Mutants of a minibinder against bacterial glutamyl-tRNA amidotransferase

An arginine projecting from a helix, paired with acidic binder side chains in the starting model, was the most distinctive residue of this site on the target, a bacterial glutamyl-tRNA amidotransferase (possibly a single domain). Nothing was assayed: all structures and effects on binding were computed.

Target sequence: MTFRETVDRKIGLAAKTKDRVRLSALRMLKSGLHNREIDLKRELNEGESLQLLSSMVKQRKDSIEQFEKGGRADLVEKELAELKVIQEFMPAQMPEAELAALVEDAIRESGATSARDMGKVMKILMPKLAGRADGKSVGEKVKARLTLS

Starting minibinder, 82 residues: GEKERRIRALEVQKLLYRRKFFASLADLDEVRDFYLARARLLGDPEAARRARAVFRKMLALRARYRRIQGRLQRQIEAVQAE

Each mutant was built on and compared with the baseline, meaning the best design up to that point.

1. The binder mutation E11H was predicted to strengthen binding and entered the baseline. Glu11, on the binder's first helix, only grazed target Gln66, as did His11, while binder Arg62 lost its packing against target Asn35. These contacts did not explain the gain.

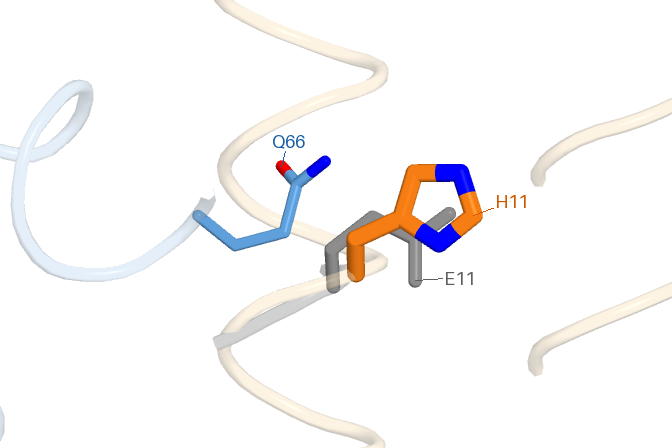
E11H beside target Gln66, with the old side chain gray, the new one orange and the target blue. These views use one predicted model apiece and draw its polar contacts as dashes; some don't hold up in repeat predictions, and the text doesn't count them.

2. F22I left predicted affinity about level and was not kept. On the first helix, Phe22 had lain against target Gly32 and Asn35, with a backbone hydrogen bond to Ser31. Ile22 leaned on target Met28 instead. Binder Ala26 and Asp29 picked up contacts with Ser31, which may have offset the losses.

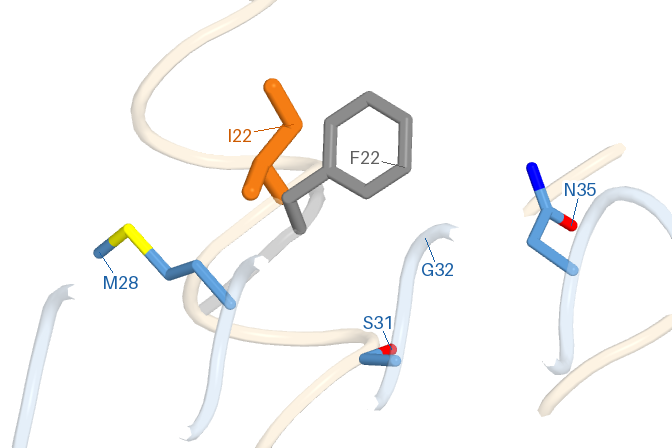
F22I among target Met28, Ser31, Gly32 and Asn35.

3. Y17E was predicted to be tolerated, without benefit, so the baseline stood. Neither tyrosine nor glutamate at this first-helix position made lasting contact with the target.

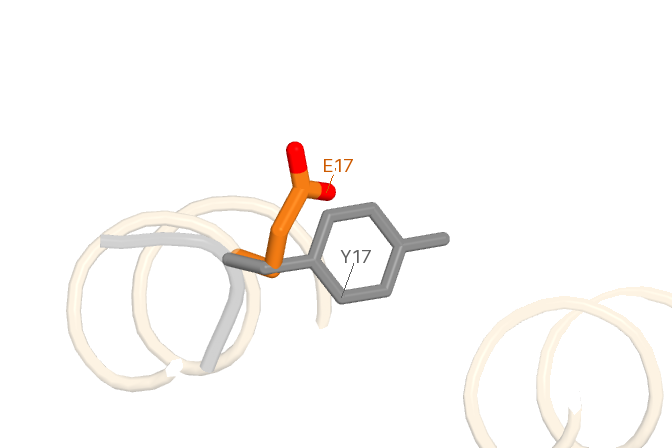
Y17E, with no target residue near enough to draw.

4. A26D was expected to reduce affinity sharply and was dropped. Ala26, on the first helix, had rested against target Arg27 and shared a backbone hydrogen bond with it. Asp26 traded that bond for a salt bridge, and the binder took a different pose. The close approach there probably suited a small side chain better than a complementary charge.

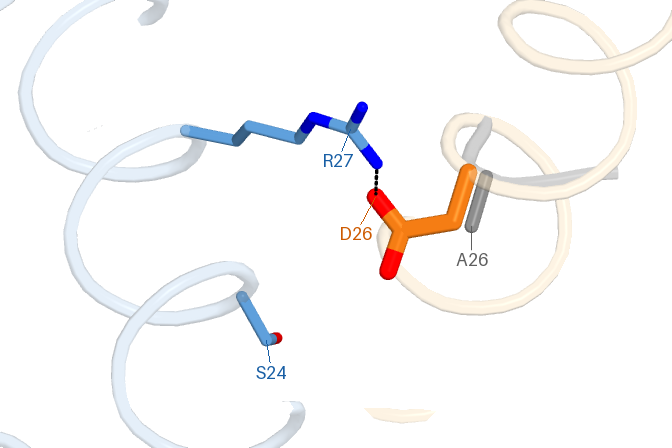
A26D near target Ser24 and Arg27, with the old binder laid onto the new pose.

5. R19P was predicted to be severely damaging. Arg19, on the first helix, had formed salt bridges with target Glu79 and Glu82 and lain along Lys78, whereas Pro19 merely brushed target Met28. Proline may also have strained the helix, since it lacks a backbone amide hydrogen. Arg19 stayed.

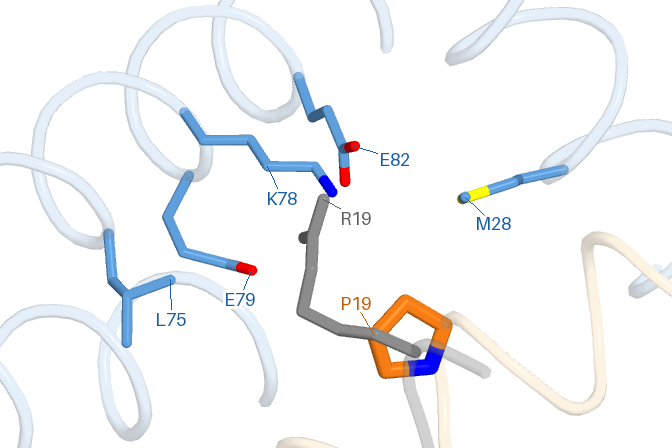
R19P with target Met28, Leu75, Lys78, Glu79 and Glu82.

6. With R19H, predicted affinity fell, and the baseline was retained. His19 touched target Met28 and Lys78 but offered Glu79 and Glu82 hydrogen bonds in place of salt bridges. Binder Leu15 and Leu16 also lost earlier packing. A shorter, mostly neutral side chain seemed a poorer partner for the acidic pair.

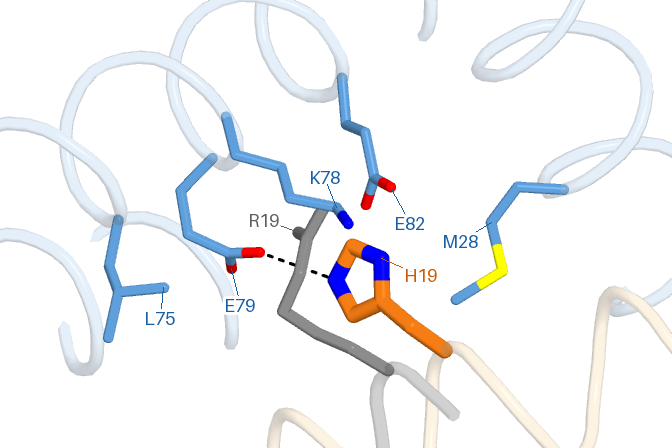
R19H with target Met28, Leu75, Lys78, Glu79 and Glu82.

7. R19F with A23Y was disfavored by the calculation and set aside. Phe19 met target Met28, Lys78 and Glu82 but could form no salt bridge. One turn along, Ala23 had hardly reached Met28, while Tyr23 pressed against it and hydrogen-bonded to target Ser24. The lost charge was a plausible cause, although neither mutation was tested alone.

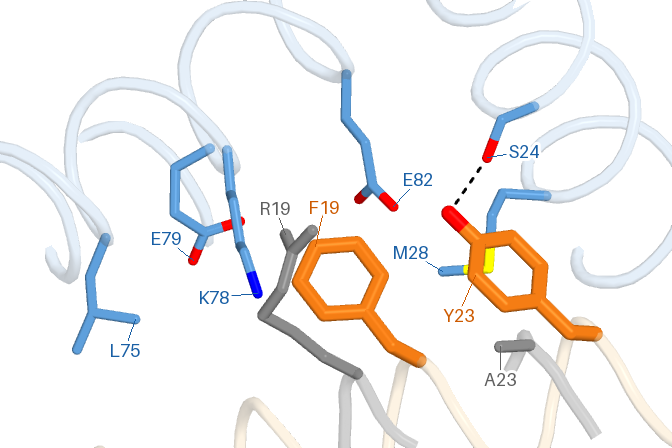
R19F and A23Y with target Ser24, Met28, Leu75, Lys78, Glu79 and Glu82.

8. H11F made little difference to predicted affinity, and His11 remained. Phenylalanine settled against target Gln66, which histidine had only skimmed, while binder Leu25 lost contact with target Ser31. Closer packing at position 11 apparently brought no net benefit.

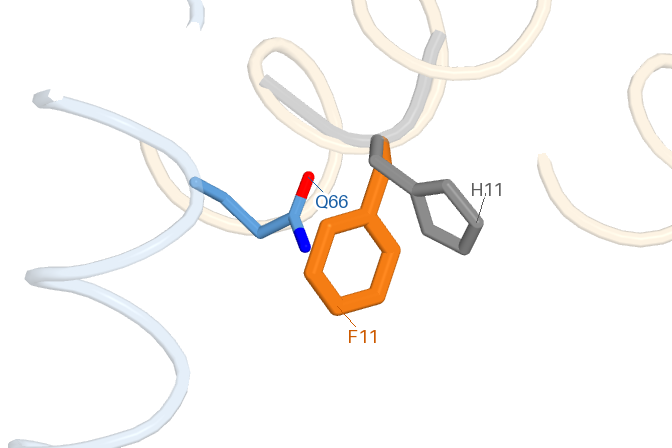
H11F beside target Gln66.

9. R8T was expected to enhance affinity and was carried forward. Early in the first helix, both side chains lay against target Lys69, and binder His11 now made fuller contact with target Gln66. Removing a positive charge beside a lysine may have helped, as may the neighboring adjustment.

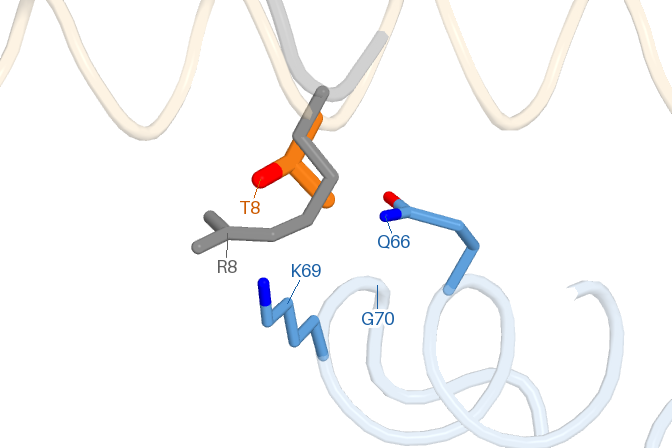
R8T near target Gln66, Lys69 and Gly70.

10. D44S was neutral in the calculation and was not adopted. The position lay in a binder loop, where neither aspartate nor serine steadily engaged the target.

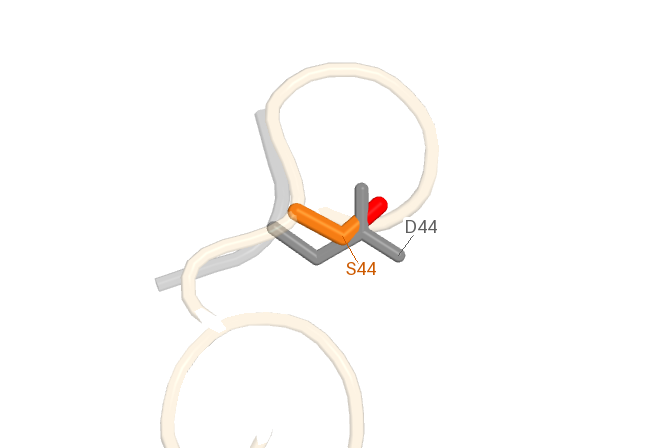
D44S, with no target residue within drawing range.

11. R19E with R62K was predicted to weaken binding, and both were discarded. Glu19 formed a salt bridge to target Lys78 but gave up those to Glu79 and Glu82, and placed its negative charge near the latter. On the second helix, Lys62 preserved arginine's links to target Asn35, Ile38 and Asp39. The charge reversal therefore looked the likelier cause, though it was not isolated.

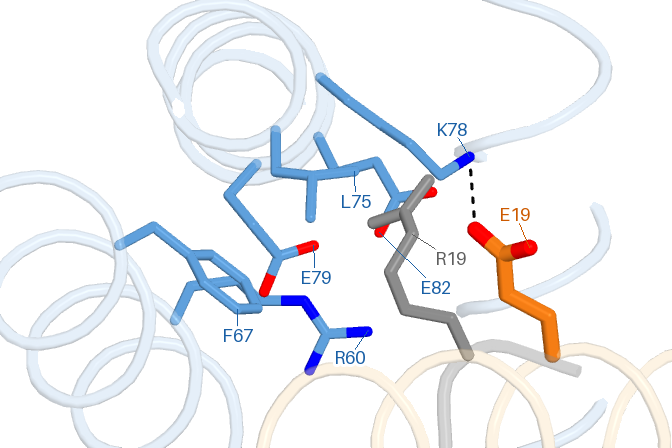
R19E with target Arg60, Phe67, Leu75, Lys78, Glu79 and Glu82.

12. L16G with L59M was predicted to be tolerated but did not displace the baseline. On the first helix, Gly16 lost leucine's hydrophobic contact with target Leu75. On the second, Met59 nestled against target Ile38, which Leu59 had scarcely reached. The effects may have cancelled, or both may have been small.

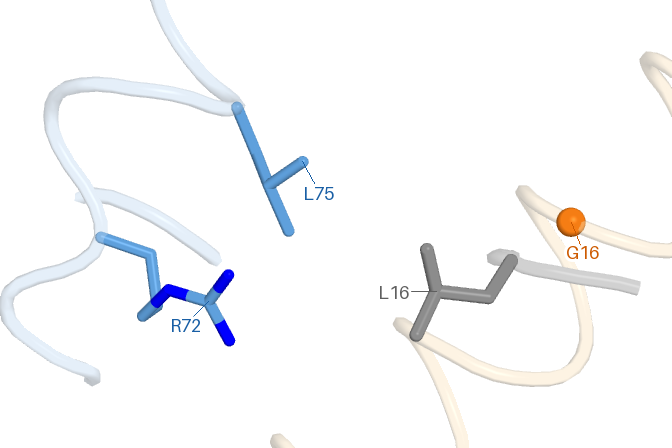
L16G near target Arg72 and Leu75.

13. Y17E, repeated on the baseline carrying Thr8, again left predicted affinity essentially unchanged. Neither side chain held a contact with the target, and Tyr17 was retained.

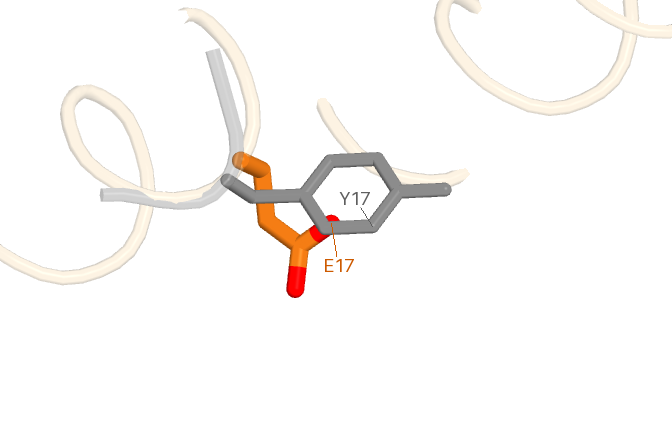
Y17E, with no target residue close enough to show.

14. E30Y was neither favored nor disfavored by the calculation and was not kept. On the first helix, Tyr30 replaced the salt bridge from Glu30 to target Arg27 with packing against the same residue. Aromatic rings can pair well with arginine, which may have compensated.

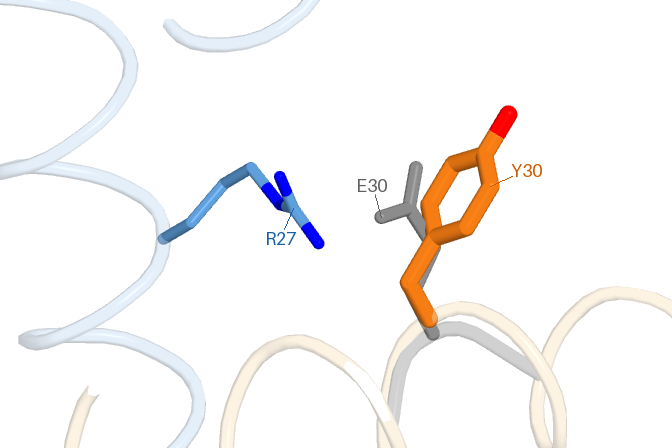
E30Y beside target Arg27.

15. R19Y was expected to reduce affinity, so Arg19 stayed. Tyr19 touched target Lys78 and Glu82 and hydrogen-bonded to Glu79, but the salt bridges and arginine's contact with target Phe67 were gone. As with histidine, hydrogen bonding seemed unable to replace a positive charge.

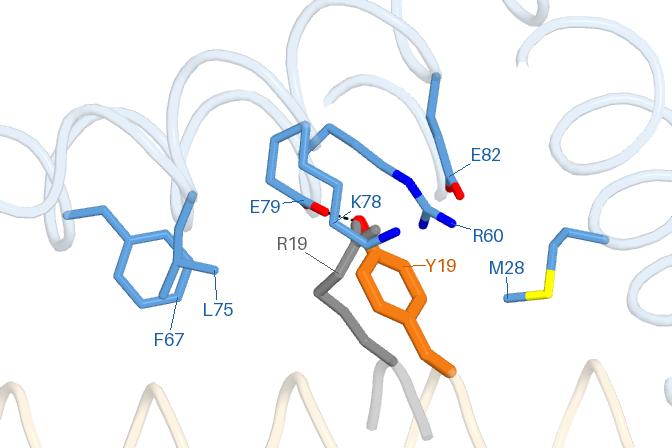
R19Y with target Met28, Arg60, Phe67, Leu75, Lys78, Glu79 and Glu82.

16. T8Y with A23V was predicted to be damaging and went no further. Tyr8 lay against target Gln66 and Gly70 instead of Lys69, and Val23 reached target Met28 more fully than alanine had. Binder Leu15 lost contact with Gln66. Added bulk at either position may have disturbed the seating of the helix.

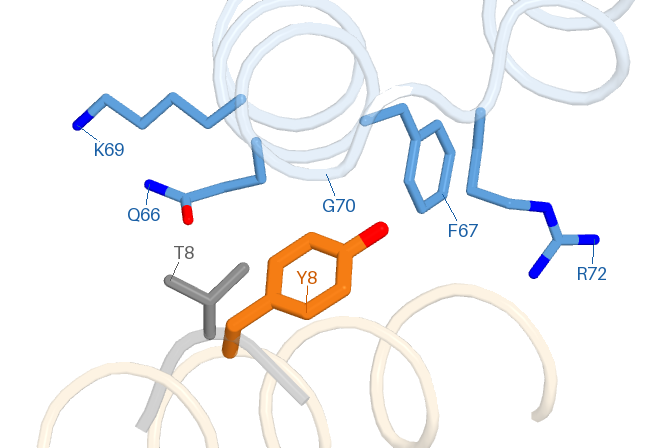
T8Y with target Gln66, Phe67, Lys69, Gly70 and Arg72.

17. H11R with D29I was predicted to be advantageous, and the mutant became the baseline. Arg11 made lighter contact with target Gln66 than His11 had. Farther along the first helix, Asp29 had touched and hydrogen-bonded to target His34, whereas Ile29 lost that bond but fitted against Lys30, Ser31 and His34. Broader nonpolar packing could have accounted for the gain, but the two mutations were not separated.

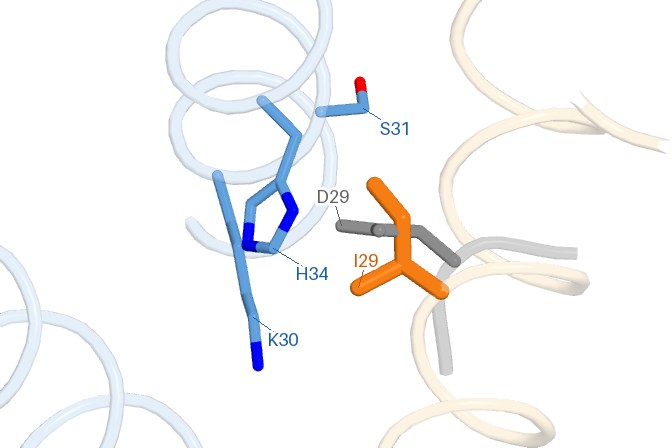
D29I with target Lys30, Ser31 and His34.

The best design overall was mutant 17, which differed from the start by R8T, E11R and D29I. The calculation strongly favored it over the start, and its interface was modelled with confidence.

Final sequence: GEKERRITALRVQKLLYRRKFFASLADLIEVRDFYLARARLLGDPEAARRARAVFRKMLALRARYRRIQGRLQRQIEAVQAE

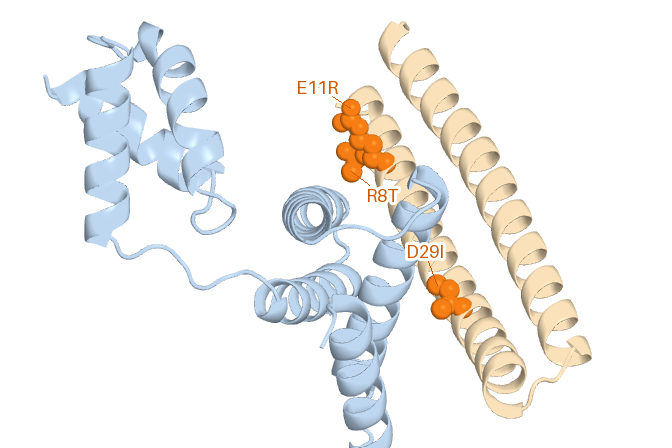
The final complex, with the target pale blue, the binder pale orange and side chains that differ from the start as orange spheres.

Taken together, the predictions favored a long, positive side chain at binder position 19, with arginine bridging target Glu79 and Glu82. Around it, the best model placed hydrophobic binder residues along the target's helices: Val12 and Leu15 on Phe67, and Phe22 and Leu25 near Ser31 and Asn35. Acidic binder residues met basic target ones, with Asp27 and Glu30 at Arg27 and Asp33 at Lys30. From the binder's second helix, Phe55 covered target Ile38, while Arg62 and Arg66 paired with target Asp39. Most of these supporting positions were never varied, though isoleucine at 22 and tyrosine at 30 were tolerated.

The calculation also preferred a small alanine at binder position 26, threonine over arginine at 8, a non-acidic residue at 11, and hydrophobic isoleucine at 29 when accompanied by Arg11. It argued against replacing Arg19, above all with proline, against aspartate at 26, and against enlarging positions 8 and 23 together.